# Notebook: a 75-residue minibinder against DELTA-actitoxin-Oor1a

The target is DELTA-actitoxin-Oor1a, a sea anemone toxin of the pore-forming actinoporin family. Every structure and every outcome here is computed, read from predicted complexes and the scores of their interfaces; nothing is measured.

Target sequence: ATFRVLAKVLAELGKVSRKIAVGVDNESGGSWTALNAYFRSGTTDVILPDLVPNQKALLYRGGKDTGPVATGVVGVLAYAMSDGNTLAILFSVPYDYNLYSNWWNVKVYSGKRRADQGMSEDLSYGNPYGGDNGWHARKLAYGLKERGFMKSSAQSILEIHATKA

The site combines the target's N-terminal segment (Phe3, Arg4, then a helix with Val5, Lys8, Val9, Glu12 and Leu13), a strand running from Gln55 to Arg61, and the loop from Thr44 to Pro53. It is largely greasy, with lysines and arginines around the greasy patches.

Starting binder: MSKPIILDFNPDDPDMEIKEARYLVLGIYEKGYTQHVNIYKVKTKEDLDKKVEEVKKKGPSEIIPIELTDEDHED

A model of the two together, with the target as the first chain:
């Protein structure tokens, strides 16, 4: 119920007209510090917030503000958590929906680990969720859990809530 | 490059649960190179108008009122 309200907020801020918007709610008990964003395909013109305090959320957008609407984007955001481990979020919006559909994943990696091609592959093959207009939840490593929702459309919204397990 | 954005869904103390809201007020504040967006929750149009006036006193760069629908609250 509460998470579709985030989609309304993102729409009103103008973040989803031609691109994927990614909102990640930090209820983990500690602050997150940005490591990087890695793009397997597509790009962005949005800077990651450097710091995401506990009980606040980051808002991010994949894809450029200009250019073709259906260009596809596959990216990974990496944040260092206060316990020294890394929260990583995969979002995938394909170019060709005859072959692929939207996908997402979340994982906690031991230690600080910047997003790269290897991480993107690990997340892609590590039991990702479909972007299927449904909620999915999973326990993560180091006492964290997540609950997330991704729209199935090309102009998509990925909402993730990270909480203590 | 677009500015980084941080959202706060619980800016009041005490704060309403978002599932009870029928309206939102977004207050946008420029804090260095980051935009901070406070998301205030109210139940009625009267309280929306009051909340907008209250938020104006806090000096945001922009205020955006939003009406929610039943569809916005579906899982």
């Amino acid at each position: 119920a509460t998470f579709r309200v985030l989609a309304k907020v993102l729409a009103e801020l103008g973040k989803v007209s031609r691109k994927i918007a990614v909102g990640v709610d930090n209820e983990s008990g500690g602050s997150w510090t940005a490591l990087n964003a890695y793009f397997r395909s597509g790009t962005t013109d949005v800077i990651l917030p450097d710091l995401v305090p506990n009980q606040k959320a980051l808002l991010y957008r994949g894809g450029k503000d200009t250019g073709p609407v259906a260009t596809g984007v596959v990216g990974v955001l990496a944040y260092a958590m206060s316990d020294g481990n890394t929260l990583a979020i995969l979002f995938s919006v394909p170019y060709d929906y005859n072959l692929y559909s939207n996908w997402w994943n979340v994982k906690v990696y031991s230690g600080k680990r910047r997003a790269d091609q290897g991480m993107s592959e690990d997340l892609s093959y590590g039991n990702p969720y479909g972007g299927d207009n449904g909620w999915h939840a999973r326990k993560l490593a180091y006492g964290l859990k997540e609950r997330g929702f991704m729209k199935s459309s090309a102009q998509s919204i990925l909402e993730i809530h990270a909480t203590k397990a | 490059m677009s500015k980084p954005i941080i959202l706060d869904f619980n800016p009041d103390d005490p704060d309403m649960e978002i599932k009870e809201a029928r309206y939102l007020v977004l207050g946008i504040y420029e804090k260095g190179y980051t935009q901070h967006v406070n998301i205030y929750k109210v139940k009625t149009k009267e309280d929306l108008d009051k909340k907008v006036e209250e938020v104006k006193k806090k000096g945001p760069s922009e205020i955006i009122p939003i009406e929610l629908t039943d569809e916005d609250h579906e899982d």

In the starting model, binder strand 1 lies along the target strand: Ile5 and Leu7 make backbone hydrogen bonds with target Leu59 and Ala57. Binder Ser2 pairs by backbone with target Asp45 and Ile47. Leu26, Ile39 and Ile66 cover the target helix, and Asp72 forms a salt bridge with target Lys8. This is the first parent sequence; each step mutates the current parent.

## Step 1: S2T, F9G, N10A

Predicted binding is essentially unchanged, so the parent sequence stays. Thr2 keeps Ser2's backbone pairing with target Asp45 and Ile47 and adds side-chain hydrogen bonds to Arg61 and the Asp45 backbone. In the loop after strand 1, Phe9 only grazes target Leu6 and Gly9 touches nothing steadily; residue 10 has no steady contact either way. The polar gains at position 2 bring no visible benefit in this combination.

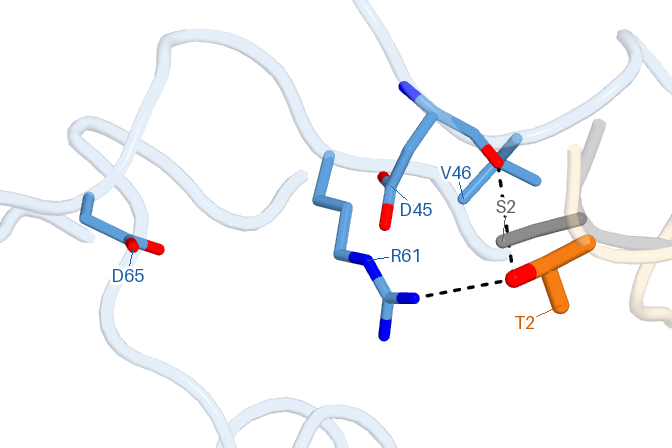
Close-up of S2T, old side chain gray and new one orange, with target Asp45, Val46, Arg61 and Asp65 in blue. Only one of the repeated predictions is pictured each time, with dashes for its possible hydrogen bonds; a bond that most other predictions lack is treated as absent in the text.

## Step 2: P11A, D13N, E74L

This trio is predicted to be harmless, ranking about level with the parent sequence, which is kept. Residues 11 and 13 sit in a loop without steady target contact before or after. Near the C-terminus, Glu74 makes a backbone hydrogen bond to target Arg4, whereas Leu74 merely brushes it. That bond is probably dispensable here.

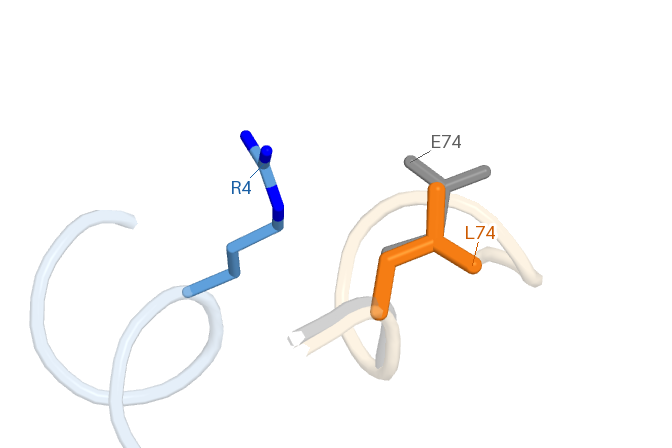
Close-up of E74L beside target Arg4.

## Step 3: L24M

Computed binding goes up, and L24M enters the parent sequence. Position 24 is on strand 2, facing the target's N-terminal segment. Leu24 makes only slight contact with target Val5 and Val9; Met24 settles against Phe3 and Lys8. A likely reason is that methionine's long, flexible, greasy side chain suits both an aromatic ring and the carbon chain of a lysine.

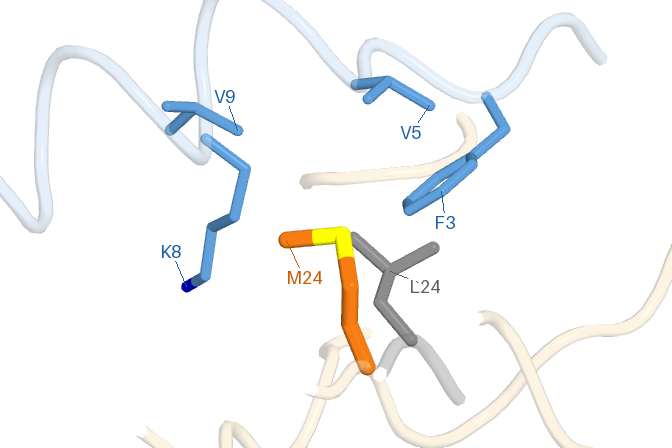
Close-up of L24M with target Phe3, Val5, Lys8 and Val9.

## Step 4: L26R, D72Q, E74D

The triple mutant ranks far worse, and the parent sequence stands. The model no longer places the binder with confidence, so there are no new contacts to read. In the parent, Leu26 on strand 2 rests against target Leu13, while Asp72 in the C-terminal loop holds a salt bridge with Lys8 and touches Phe3. Arg26 would put charge against a greasy leucine and Gln72 would give up the charge pairing; either may contribute, and the step cannot separate them.

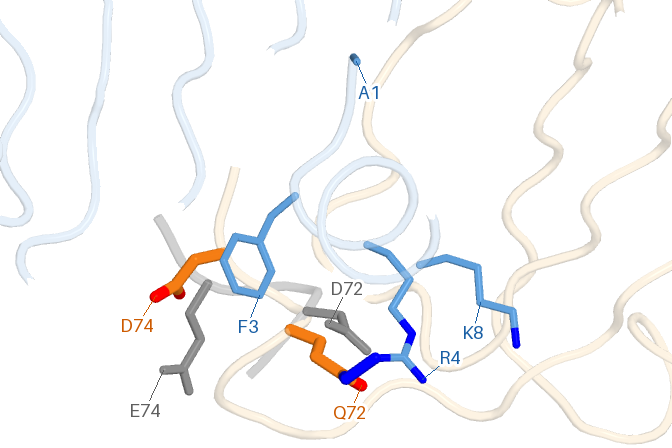
Close-up of D72Q and E74D with target Ala1, Phe3, Arg4 and Lys8.

## Step 5: I5R, D8N, K41A

Predicted binding is sharply reduced, and the parent sequence is retained. Again the pose is lost. Ile5, on strand 1, nestles against target Val46 and Leu59; Asp8, at the strand's end, forms a salt bridge with Lys56; Lys41, on strand 3, lies over Phe3. Arginine in place of Ile5 probably suits that greasy pocket poorly, but the other two mutations also remove parent side chains that touch the target, so blame stays shared.

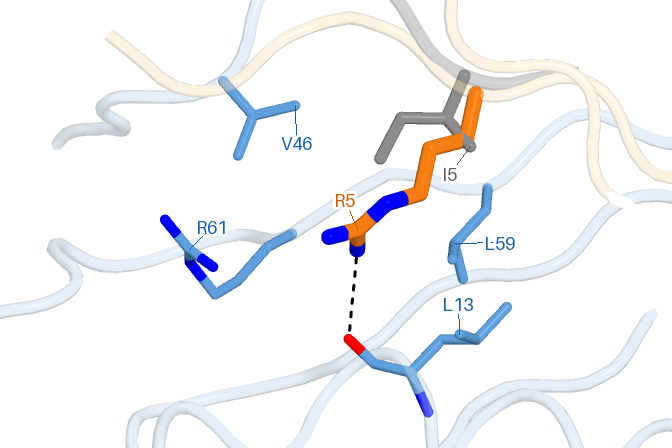
Close-up of I5R with target Leu13, Val46, Leu59 and Arg61.

## Step 6: L68D

This single mutation scores below the parent sequence and is not carried forward. Position 68 is in the loop after strand 4. Leu68 covers target Phe3 and Lys8; Asp68 gains a salt bridge with Lys8 but leaves Phe3. Nearby, binder Asp72 and His73 also lose their contacts with Phe3. The new charge pair apparently does not repay the lost greasy contact in this background.

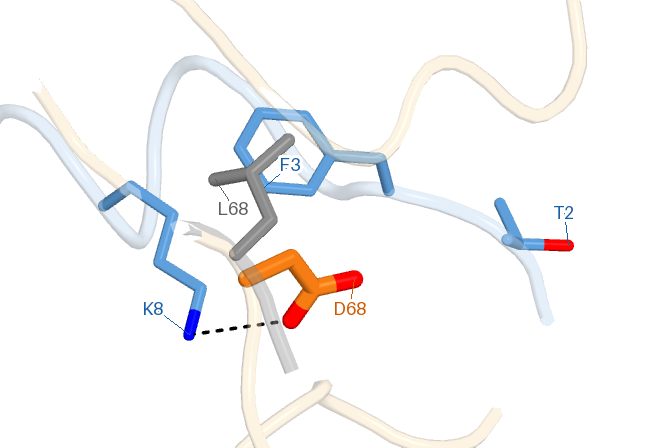
Close-up of L68D with target Thr2, Phe3 and Lys8.

## Step 7: L7Y, M24F, L68F

Three larger aromatic side chains together rank far worse, so the parent sequence stays. No trustworthy placement remains. Leu7, central on strand 1, fits among target Val9, Ala57 and Leu59, while Met24 and Leu68 both touch Phe3 and Lys8. Excess bulk is a plausible problem, but this step cannot say at which position.

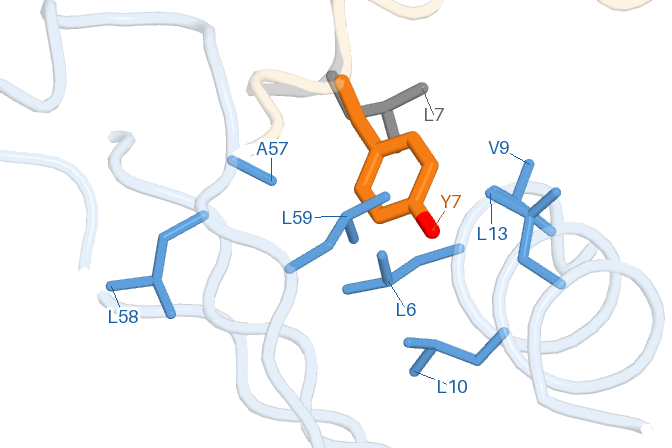
Close-up of L7Y laid onto the earlier design's pose, with target Leu6, Val9, Leu10, Leu13, Ala57, Leu58 and Leu59.

## Step 8: K3R, L68I, D75F

Computed binding goes down, and the parent sequence is kept. Residue 3 grazes target Val46 and Ile47 as either lysine or arginine, and residue 75 reaches nothing steadily in either form. Ile68 stays on Phe3 but loses Lys8, while binder Asp72 leaves Phe3. The altered shape at position 68 may matter, though the three mutations are not tested apart.

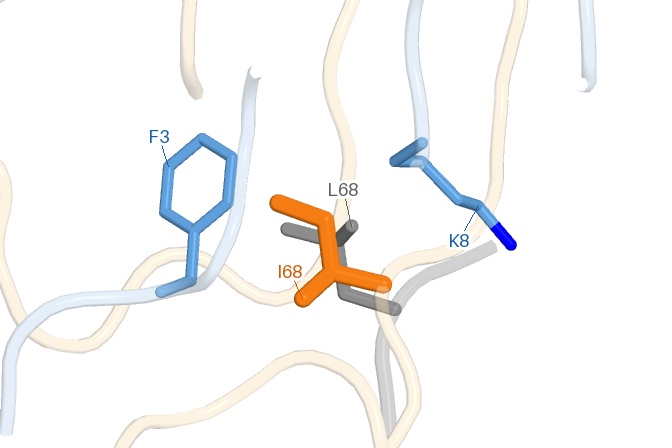
Close-up of L68I with target Phe3 and Lys8.

## Step 9: S2G, K3Q, L7G

This set is predicted to be strongly harmful, and the parent sequence remains. Gly2 keeps the backbone pairing with target Asp45 and Ile47 but gives up Val46. Gly7 keeps its backbone bond with Ala57, yet has no side chain to fill the space among Val9, Ala57 and Leu59. That lost greasy contact is the likeliest cause, although position 2 changes too. Residue 3 still only skims the loop.

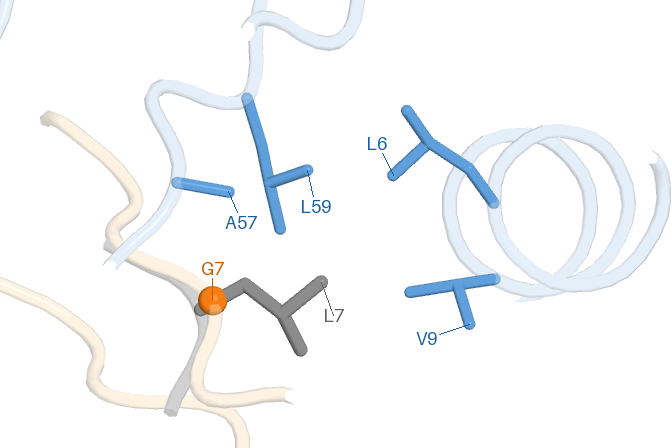
Close-up of L7G with target Leu6, Val9, Ala57 and Leu59.

## Step 10: F9L, I28V, L68D

The combination ranks better, and all three mutations join the parent sequence. Phe9 touches target Val5, Leu6, Asp25 and Ala57; Leu9 keeps only Leu6. Position 28, on strand 2, goes from a faint touch on Leu13 to none. Asp68 this time stays against Phe3 and Lys8, and binder Ala21 gains Phe3, though Asp72 loses its backbone bond with Arg4. The contacts do not clearly explain the gain, and credit belongs to the group.

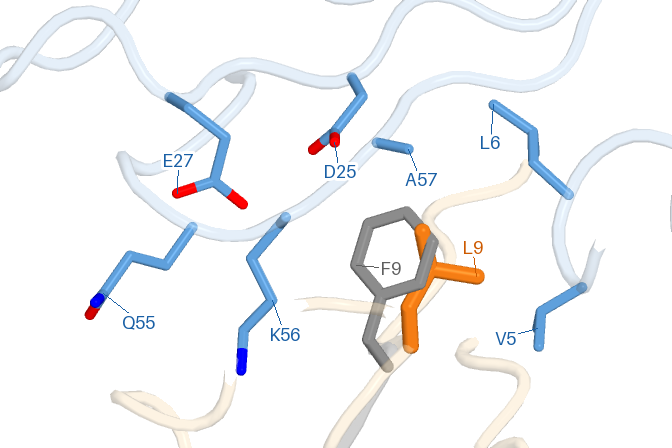
Close-up of F9L with target Val5, Leu6, Asp25, Glu27, Gln55, Lys56 and Ala57.

## Step 11: Y23Q

Predicted binding drops severely, and the parent sequence stays. Tyr23 opens strand 2 and barely meets target Phe3, so its contacts do not account for so large a fall. With Gln23 the confident pose disappears. Perhaps the aromatic ring supports the binder's own fold, but nothing here tests that.

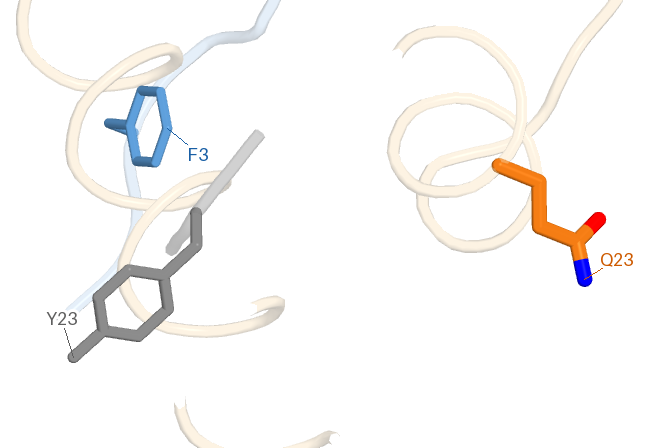
Close-up of Y23Q laid onto the earlier design's pose, with target Phe3.

## Step 12: S2K, D8N, D68L

The triple mutant scores below the parent sequence, which is retained. Lys2 gains salt bridges with target Asp45 and Asp65 but sits near the like charge of Arg61. Asn8 still touches Lys56 but, being neutral, loses the salt bridge. Leu68 keeps Lys8 and gives up Phe3, which binder Ala21 and Met24 also leave. Any of these could weigh on the result.

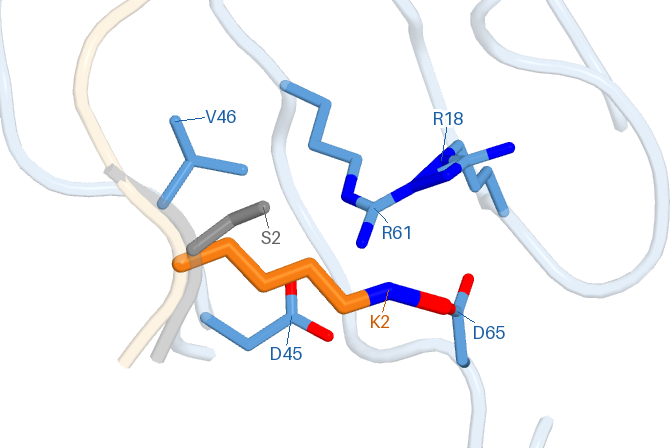
Close-up of S2K with target Arg18, Asp45, Val46, Arg61 and Asp65.

## Step 13: L9F

Restoring phenylalanine alone ranks worse, so the parent sequence keeps Leu9. Phe9 shifts from target Leu6 to Lys56 and Ala57, and binder Ala21 loses Phe3. The larger ring probably fits this background less well. Leucine is therefore the better computed choice here, even with fewer direct contacts.

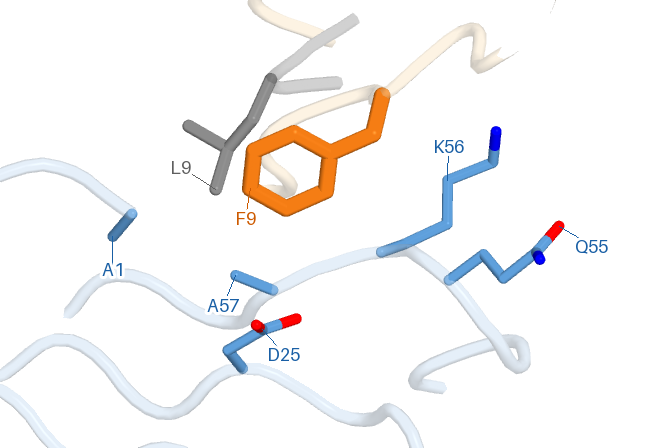
Close-up of L9F, the old binder laid onto the new pose, with target Ala1, Asp25, Gln55, Lys56 and Ala57.

## Step 14: P4D, D15P, R22F

Computed binding goes down steeply, and the parent sequence is unchanged. Pro4 leans on target Ile47 and Pro49, Asp15 brushes Gln55, and Arg22 skirts Ala1 and Phe3. All three are loop positions, and no reliable pose survives. Asp4 would set a charge against greasy neighbors, a plausible fault, but the new proline and phenylalanine are equally open to suspicion.

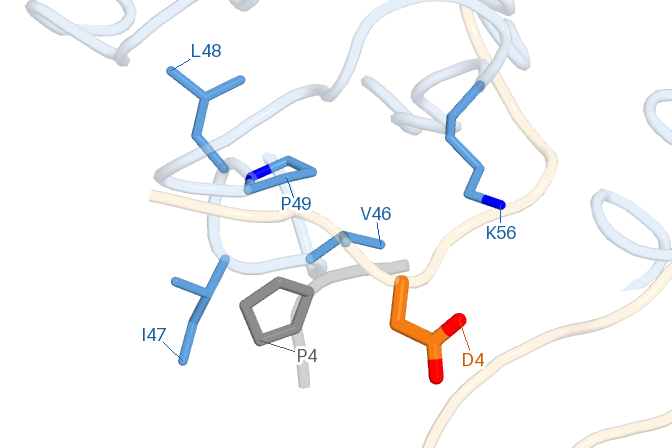
Close-up of P4D laid onto the earlier design's pose, with target Val46, Ile47, Leu48, Pro49 and Lys56.

## Step 15: L7Y

Tested alone, tyrosine at position 7 ranks far worse, and the parent sequence keeps Leu7. The parent residue touches target Val9, Ala57 and Leu59 and pairs by backbone with Ala57; with Tyr7 the model finds no dependable placement. Tyrosine is bulkier and carries a polar hydroxyl, which likely suits this greasy spot badly. This mutation is enough to cause a collapse in the current background.

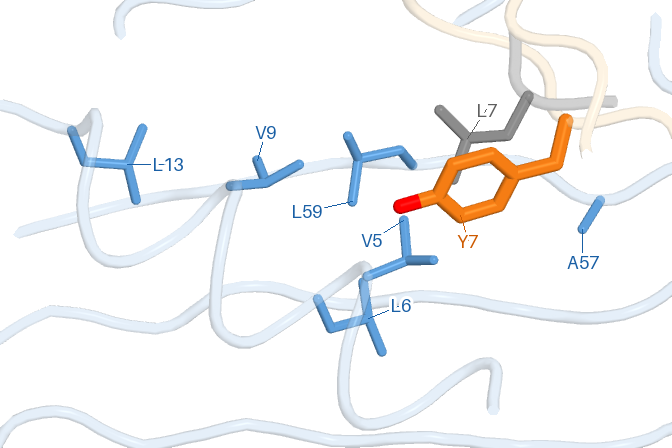
Close-up of L7Y with target Val5, Leu6, Val9, Leu13, Ala57 and Leu59.

## Step 16: S2E, L7I, V25A

Predicted binding is improved, and all three mutations enter the parent sequence. Glu2 keeps the backbone pairing and the touch on Val46, and adds a salt bridge with target Arg61. Ile7 preserves every contact of Leu7. Residue 25, on strand 2, has no steady target contact before or after. The opposite charges of Glu2 and Arg61 offer a reasonable explanation, but the three mutations arrive together.

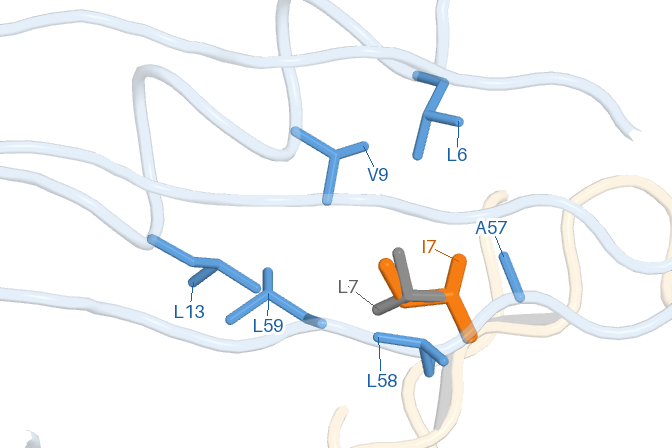
Close-up of L7I with target Leu6, Val9, Leu13, Ala57, Leu58 and Leu59.

## Step 17: E20W, R22I, Y33M

This trio ranks far worse, and the parent sequence is kept. Glu20 hydrogen-bonds to target Thr2 and touches Phe3, Arg22 rests on Ala1, and Tyr33 has no steady target contact. The confident pose is gone. Both loop replacements trade charge for grease beside the target's N-terminus, which may cost useful polar contact, but no single mutation can be blamed.

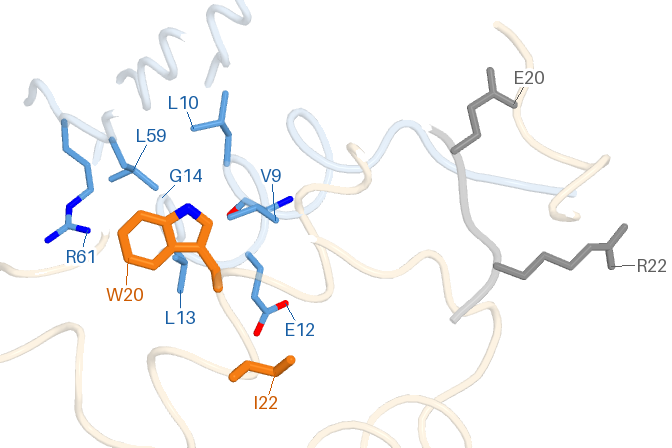
Close-up of E20W and R22I laid onto the earlier design's pose, with target Val9, Leu10, Glu12, Leu13, Gly14, Leu59 and Arg61.

## Best design

The best design is the parent sequence from step 16, carrying S2E, L7I, F9L, L24M, V25A, I28V and L68D. It ranks far better than the starting binder, with a confident predicted interface.

Final binder: MEKPIIIDLNPDDPDMEIKEARYMALGVYEKGYTQHVNIYKVKTKEDLDKKVEEVKKKGPSEIIPIEDTDEDHED

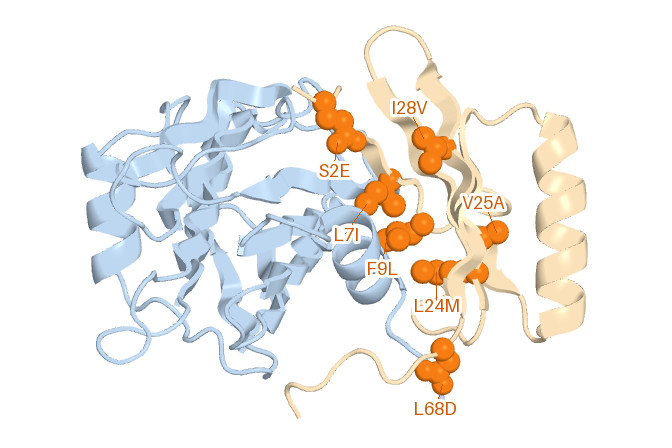
The whole final complex, target pale blue and binder pale orange, with side chains that differ from the start as orange spheres.

## What this target wants from a binder

The predictions favor a greasy strand 1 paired with the target strand. Position 7 is the clearest case: leucine and isoleucine both fit among Val9, Ala57 and Leu59, tyrosine alone is strongly harmful, and glycine fails in company. Ile5, facing Val46 and Leu59, should probably stay greasy too, since its arginine variant fails, though alongside other mutations.

Over the target helix and Phe3, the predictions favor methionine at 24, the one gain isolated to a single mutation. Leu26 likely needs to remain greasy. Tyr23 is best left alone, though its slight contact does not say why.

At the edges, charge should match the target. Glutamate at 2 can pair with Arg61, and Asp8 with Lys56; lysine at 2 and asparagine at 8 appear only in losing groups. Position 68 depends on its surroundings: aspartate loses alone in one background but belongs to a winning group in another. Leucine at 9 outranks phenylalanine in the later background, so more contact is not always better.

What to avoid, by these predictions, is bulk or missing side chains at 7, charge pressed into greasy patches, and several replacements at once among loop residues 20 and 22 and their neighbors. Whether the final design binds in reality remains unknown.